Researcher: The target is the F subunit of a Synergistaceae vacuolar H+-transporting ATPase: MDIRNHKGIGALGDYESVLPFQAIGLDTVVVSSEDGDDEVLNAIRKFRTGNYAILFVTEAIYAKFRDVLDEVNDAEDLTVVPMPGIGGSMGLGMQSIRKCVERAVGMDIFAVQ

The starting nanobody, numbered sequentially along its chain, is: QVQLVEYGGGSVQAGGYLRLSCVASGSSFIFNIMGWYRQAPGKERELVASILSDGDADYADSVKGRFTISRDNAKNTVYLQMNSLKPEDTAVYYCAALRIGSRVTRYWGQGTQVTVSS

Co-folded model of the target and the binder:
């Protein structure tokens, strides 16, 4: 059975970084750098338990929570992807974000094989 | 309702070629990803090739250099050119199409048999 069917795609990070992903229809959670670790970990848990295939995270969040996020990538069906090294999502056009999401899904369906 | 129908399956000798096509109907949108899976008797279904809406393609290692996936977005059609066929390519080949929104939806075709004789 392909567990990717009907799974969600999410994004987690600061408002400016997640806004373009929200605009194309992904589920987003905004976290501030001033939020406590619990706020970020709760958001990660939401996506771990919410029937998601892919979670995009900002590079800042990935770096800070690398141990947790690497463990999710290694052990769970959720694939965590750093937002593609573009200095923040605000610098991308909408078509570039859509292509980024498509590429991530395309890689995920091969990797989970 | 979305429907995927595969064409082009059949029997060939090893070293031969086949071209599969899959026509999607009942959608008002271009699928984000299209692809081909195969299932040999007694084996799990495996991804053979995928192609993004912009034509960017990826392949399983076992078919690289022999198979080519392509798509025609205007016709909602995906193709698989299979060259240098081997007996181990024998399987039912399934077309798949994915739509990405807040959720990923995958649609399947009925499958078409490919048989490669040694």
């Amino acid at each position: 059975m392909d567990i990717r069917n009907h799974k969600g795609i999410g994004a987690l990070g600061d408002y400016e970084s997640v806004l373009p992903f929200q605009a194309i229809g992904l589920d987003t959670v905004v976290v501030s750098s001033e939020d406590g670790d619990d706020e970020v970990l709760n958001a990660i848990r939401k996506f771990r338990t919410g029937n998601y295939a892919i979670l995009f995270v900002t590079e800042a969040i990935y770096a800070k929570f690398r141990d947790v996020l690497d463990e999710v990538n290694d052990a769970e069906d959720l694939t965590v992807v750093p937002m593609p090294g573009i200095g923040g999502s605000m610098g991308l056009g909408m078509q570039s974000i859509r292509k980024c999401v498509e590429r991530a899904v395309g890689m995920d369906i091969f990797a989970v094989q | 309702q979305v429907q995927l129908v595969e064409y082009g399956g059949g029997s060939v000798q090893a070293g031969g070629y086949l071209r599969l096509s899959c026509v999607a109907s009942g959608s008002s949108f271009i699928f984000n990803i299209m692809g081909w899976y195969r299932q040999a008797p007694g084996k799990e279904r495996e991804l053979v090739a995928s192609i993004l809406s912009d034509g960017d393609a990826d392949y399983a290692d076992s078919v690289k250099g022999r198979f080519t996936i392509s798509r025609d977005n205007a016709k909602n059609t995906v193709y698989l050119q299979m060259n240098s066929l081997k007996p181990e390519d024998t399987a039912v080949y399934y077309c798949a199409a994915l739509r990405i929104g807040s959720r990923v939806t995958r649609y399947w075709g009925q499958g078409t048999q490919v048989t490669v004789s040694s």

Where do they meet?

Modeller: The binder's CDR1, CDR2 and framework Leu47 cover a helical stretch of the target from Val101 to Phe110. CDR3 touches that stretch too, and pairs with the target's His6–Ile9 strand. All structures and outcomes here are predictions, with no affinity measurements behind them.

Researcher: Does Ile33Leu, in CDR1, retain less affinity than the starting design?

Modeller: Yes, it is predicted to retain less. Ile33 rests against target Val105, whereas the leucine variant has no reliable docked structure. Both are hydrophobic, so the position of the branch probably matters.

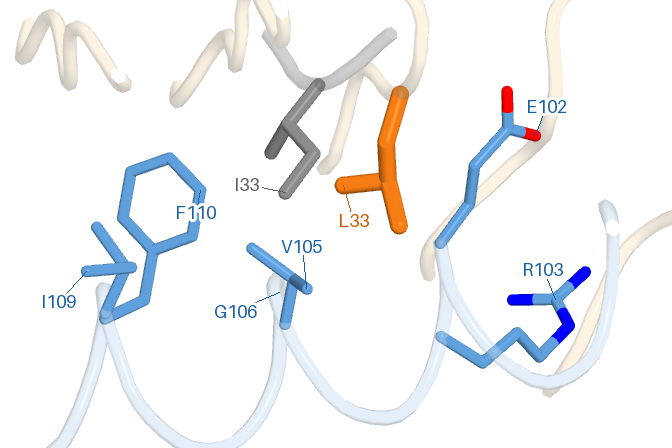
Ile33Leu near target Val105 and Ile109, with the old side chain gray, the new one orange and target residues blue. Here and below, any dashes link polar atoms that lie close in one sampled model; the discussion ignores those that don't recur across predictions.

Researcher: Is Tyr59Ser, in CDR2, deleterious to binding?

Modeller: No, it is predicted to be neutral. Either residue only grazes target Phe110, so the ring seems dispensable. The starting design remains the incumbent, our best so far.

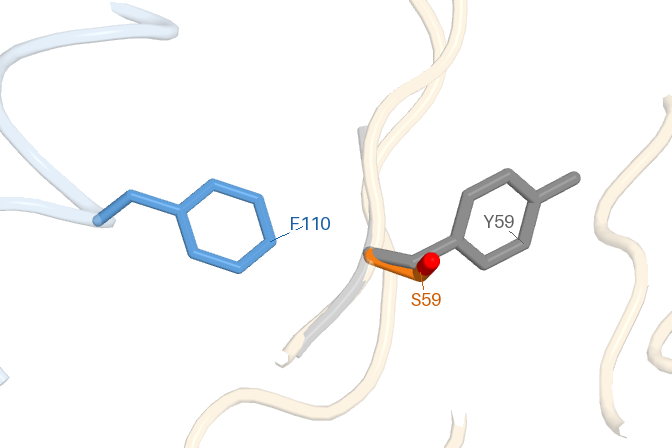
Tyr59Ser beside target Phe110.

Researcher: Does Tyr59His/Val104Ile outperform the incumbent?

Modeller: It does in the predictions, and both edits carry forward. His59 still just brushes target Phe110. In CDR3, Ile104 keeps valine's backbone hydrogen bonds to target His6 and Lys7 and its packing against Ile9, while also reaching Val105. The extra carbon may bridge strand and helix, though this pair cannot assign the credit.

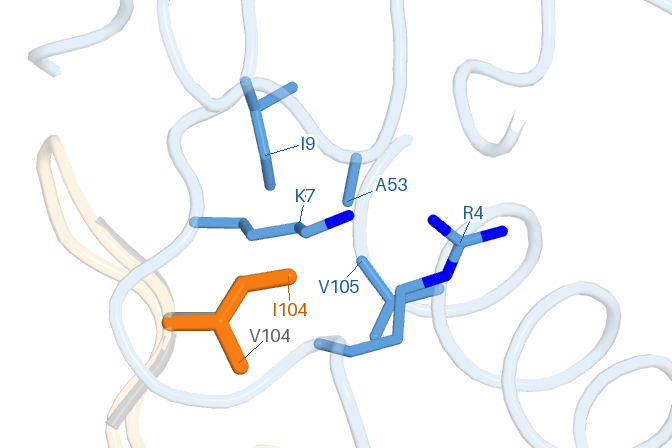
Val104Ile among target Lys7, Ile9 and Val105.

Researcher: Is Ile100Glu/Arg106Lys, both in CDR3, expected to keep, gain or lose binding?

Modeller: It is expected to lose binding. Glu100 retains isoleucine's contacts with target Glu102 and Val105 and adds Ile9, but a carboxylate among hydrophobic groups and another acid is plausibly costly. Lys106 keeps the backbone hydrogen bond to target Asn5 and adds Phe110. Meanwhile, CDR2 loses contacts with the helix.

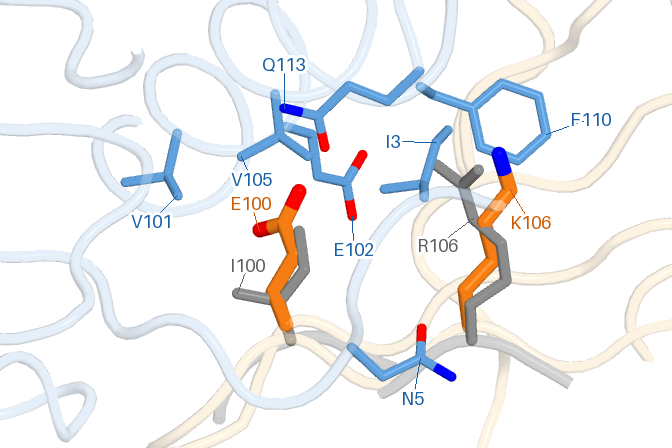
Ile100Glu/Arg106Lys with target Asn5, Glu102, Val105 and Phe110.

Researcher: How does Ile100Ala alter the interaction?

Modeller: Predicted binding is essentially unaltered, so Ile100 stays. Alanine gives up firm packing against target Glu102 and Val105, but binder Ser102 gains backbone hydrogen bonds to target Ile9 and Gly25. The loop's adjustment may compensate.

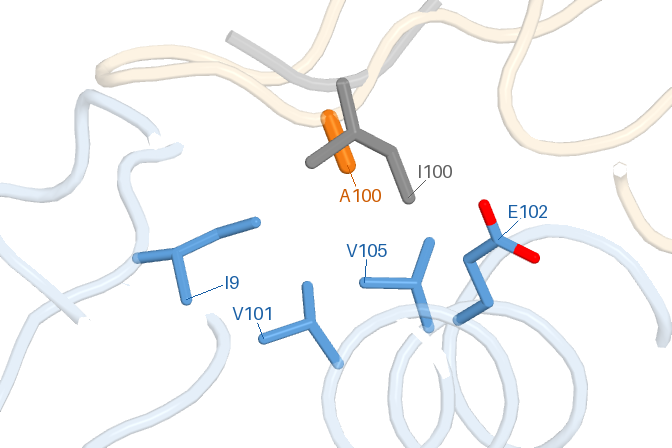
Ile100Ala near target Ile9, Val101, Glu102 and Val105.

Researcher: Does Ser28Asn/Leu98Trp retain less affinity than the incumbent?

Modeller: No, it is predicted to hold more, and becomes the incumbent. In CDR3, Leu98 only skims target Val105 and Ile109, while the broader tryptophan settles against Ile109. That is the likelier cause, since CDR1 position 28 makes no lasting contact either way, but neither edit is tested alone.

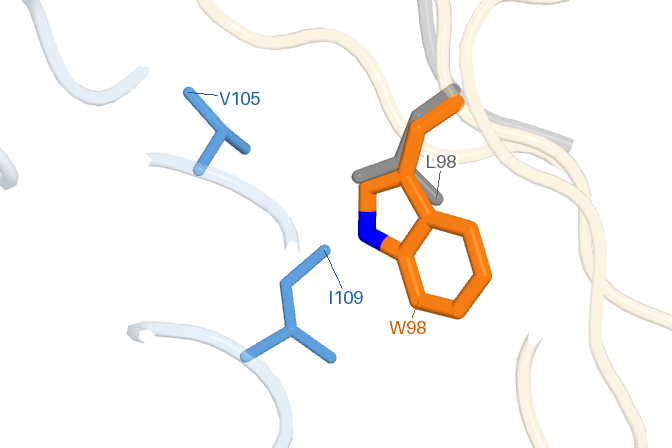
Leu98Trp beside target Val105 and Ile109.

Researcher: Is Asp54Glu, in CDR2, deleterious?

Modeller: No, the predictions find it advantageous, and it is kept. Both acids sit near the like-charged target Glu102, so local contacts don't explain the gain. New hydrogen bonds appear in CDR3 instead, from Thr105 to target His6 and from Arg106 to target Asn5.

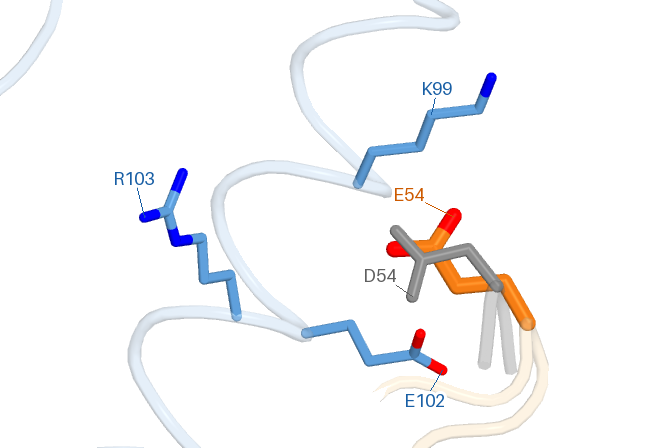
Asp54Glu near target Lys99, Glu102 and Arg103.

Researcher: Does Ile100Tyr outperform the incumbent?

Modeller: No, it is predicted to underperform badly. Isoleucine lies against target Glu102 and Val105; with tyrosine, the binder cannot be placed reliably. Since alanine is tolerated, the ring may simply be too bulky.

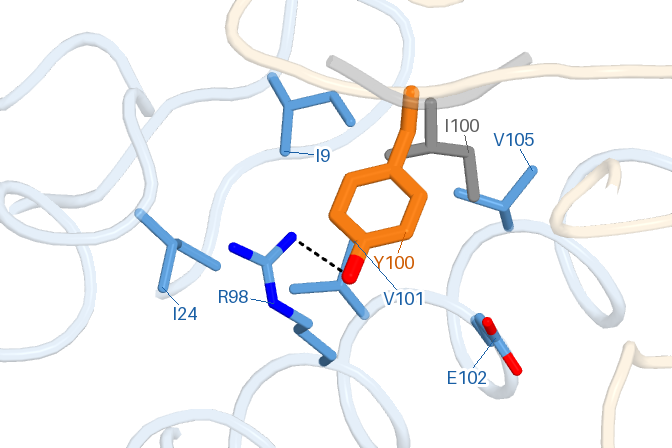
Ile100Tyr near target Val101, Glu102 and Val105.

Researcher: Should Ile104Ser/Arg106Phe keep, gain or lose binding?

Modeller: A large loss is expected, with no dependable bound structure. Serine is too small and polar to replace Ile104 against target Ile9 and Val105, and phenylalanine lacks arginine's side-chain hydrogen bonding for target Asn5. Either could be responsible.

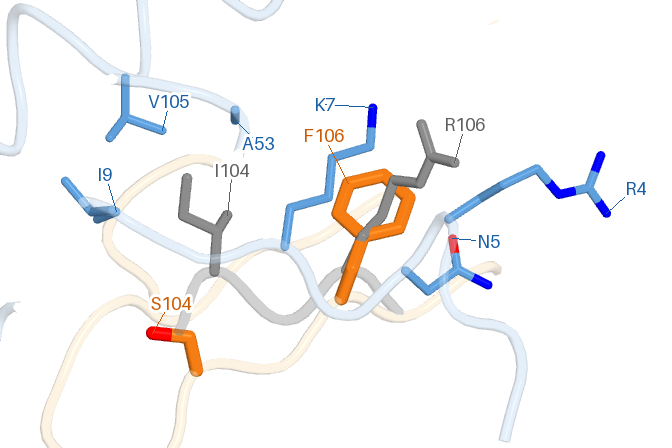
Ile104Ser/Arg106Phe laid onto the incumbent's pose, near target Asn5, Ile9 and Val105.

Researcher: How does Arg103Tyr/Thr105Gly, in CDR3, alter the interaction?

Modeller: The predicted interaction is greatly diminished, and the docking is uncertain. The binder's Arg103 lies along target His6, Lys7 and Gly8, hydrogen bonding to the backbone of His6 and Asn51, while its Thr105 bonds to His6. Tyrosine probably cannot reproduce that network, and glycine removes a hydroxyl and may loosen the strand.

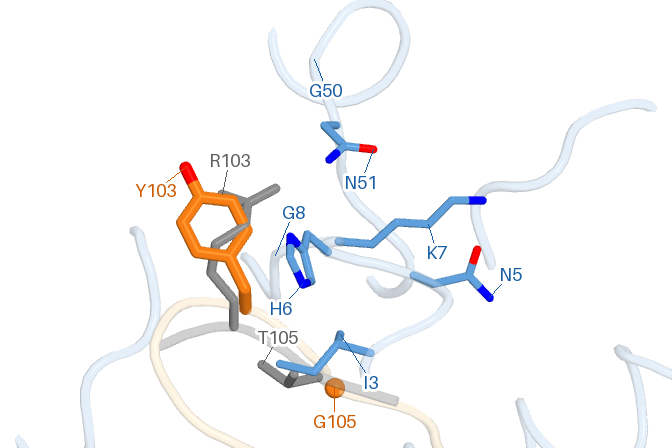
Arg103Tyr/Thr105Gly near target His6, Lys7, Gly8 and Asn51.

Researcher: Does Asp58Phe/Arg106Lys retain less affinity than the incumbent?

Modeller: Yes, far less, by prediction. In CDR2, Phe58 keeps aspartate's contact with target Phe110 and adds Met107, while binder Glu54 gains a salt bridge to target Lys99. However, Lys106 loses the hydrogen bonds to target Asn5, and Thr105 loses its bond to target His6. The helix-side gains apparently cannot offset a loosened CDR3.

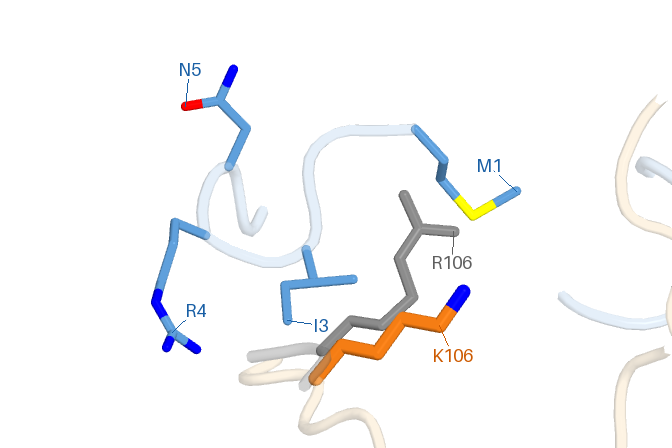
Arg106Lys near target Ile3, Arg4 and Asn5.

Researcher: Is Ile33Phe deleterious?

Modeller: Yes, it is predicted to be severely so. Ile33 now nestles against both target Val105 and Ile109, and the phenylalanine variant yields no trustworthy complex. Together with the leucine result, this suggests a space that suits isoleucine's particular shape.

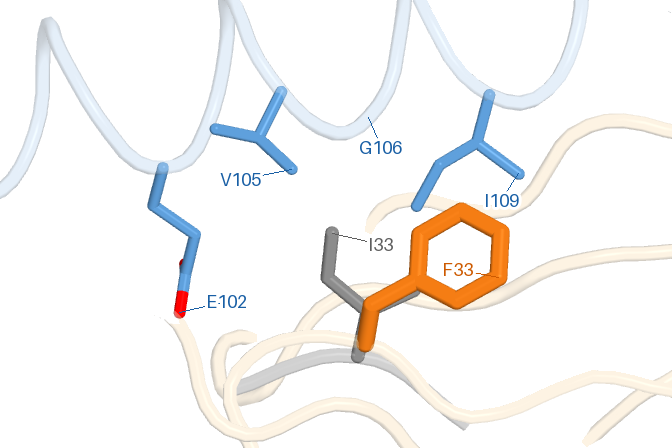
Ile33Phe laid onto the incumbent's pose, near target Val105, Gly106 and Ile109.

Researcher: Does His59Tyr/Thr105Tyr outperform the incumbent?

Modeller: No, it falls far behind in the predictions. Position 59 remains marginal to target Phe110. Tyr105 touches target Met1 and His6 but lacks threonine's hydrogen bond to His6, and neighboring Arg106 loses its bonds to target Asn5. The ring may disturb this end of the strand pairing, although its effect is not isolated.

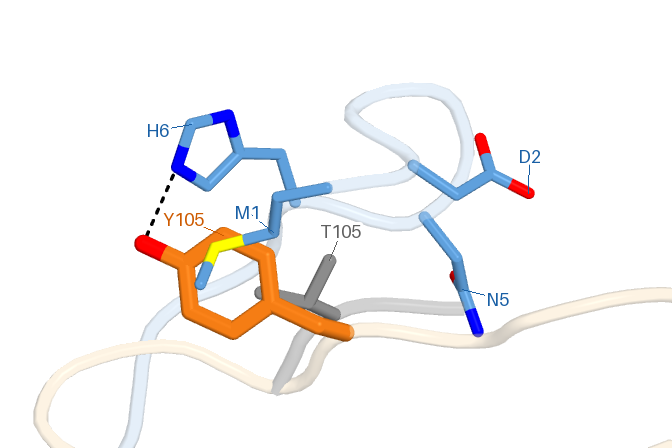
Thr105Tyr near target Met1, Asn5 and His6.

Researcher: Is Asn32His/Leu52Tyr expected to keep, gain or lose binding?

Modeller: It is expected to lose a great deal, and no clear binding arrangement emerges. Asn32 in CDR1 and Leu52 in CDR2 both press on target Glu102, and Leu52 also meets target Arg103. One or both larger rings may crowd the helix.

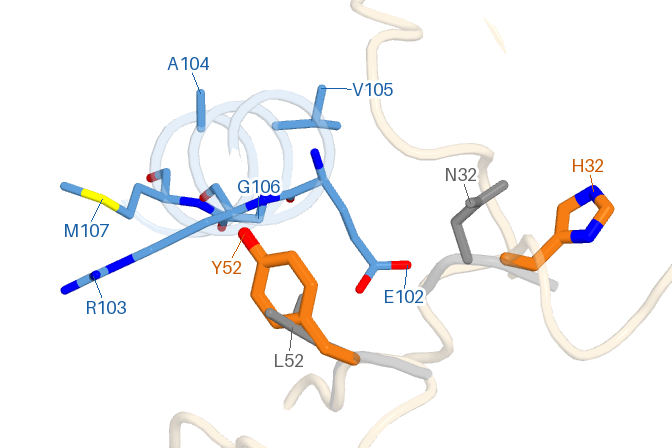
Asn32His/Leu52Tyr laid onto the incumbent's pose, near target Glu102 and Arg103.

Researcher: How does Glu54Asn/Arg106Ser alter the interaction?

Modeller: It is sharply diminished in the predictions, leaving the binder's position unresolved. Asparagine removes a like charge near target Glu102, which ought to help, so suspicion falls on serine's poor substitute for arginine's contacts with target Asn5. Still, Glu54's earlier benefit is unexplained, and losing it may matter too.

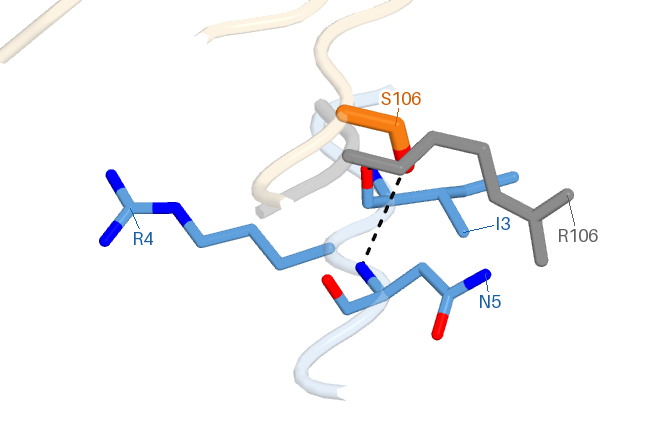
Arg106Ser near target Ile3, Arg4 and Asn5.

Researcher: Does Ile104Val retain less affinity than the incumbent?

Modeller: Yes, it is predicted to retain much less. Valine keeps the backbone hydrogen bond to target Lys7 and still touches Ile9 and Val105, so the contacts don't account for so large a drop. Isoleucine may fill the space more snugly, and this lone reversal supports its part in the earlier gain.

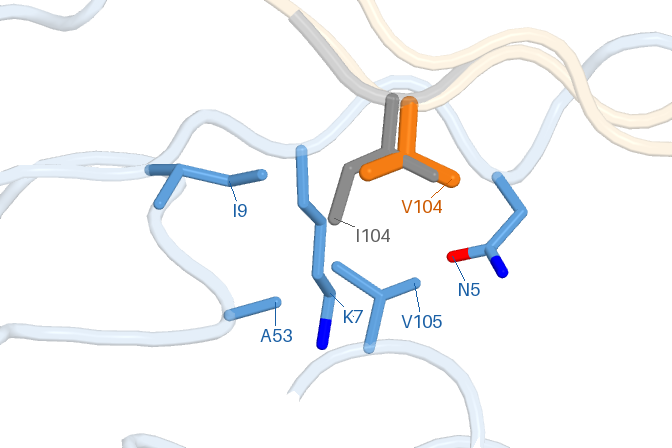
Ile104Val among target Lys7, Ile9 and Val105.

Researcher: Which design is best overall?

Modeller: The one carrying Ser28Asn/Asp54Glu/Tyr59His/Leu98Trp/Val104Ile, which has a confidently modelled interface and is predicted to bind far better than the start: QVQLVEYGGGSVQAGGYLRLSCVASGSNFIFNIMGWYRQAPGKERELVASILSEGDADHADSVKGRFTISRDNAKNTVYLQMNSLKPEDTAVYYCAAWRIGSRITRYWGQGTQVTVSS

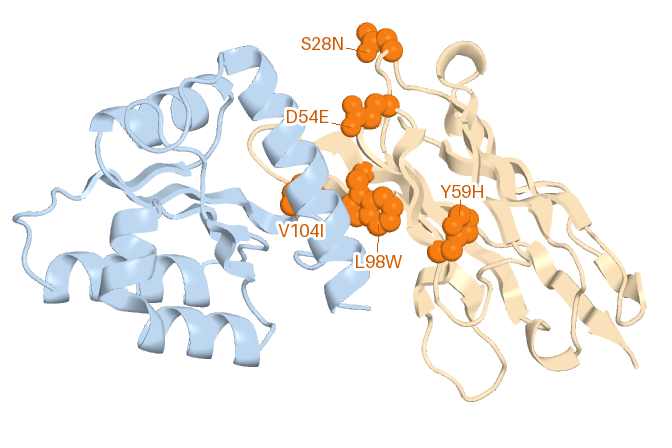
The final complex, with the target pale blue, the binder pale orange and side chains that differ from the start as orange spheres.

Researcher: What does this target want from a binder?

Modeller: The predictions favor closely fitted hydrophobic groups on the target's Val105, Ile109 and Phe110. Binder Ile33 and Ile104 have the clearest support, with Ile104 also reaching target Ile9; Trp98 and Leu47 complete the patch.

They also favor CDR3 pairing with the target's Asn5–Lys7 backbone, flanked by hydrogen-bonding side chains at binder Arg103, Thr105 and Arg106, though those are only ever edited in pairs. Around target Glu102, they favor keeping binder Asn32, Leu52 and Ser53, with glutamate over aspartate at 54.

Binder position 59 appears permissive, and 100 accepts isoleucine or alanine. The predictions argue against aromatic rings at 33 or 100, leucine at 33, shortening 104, and trading CDR3's hydrogen bonds for extra contacts elsewhere.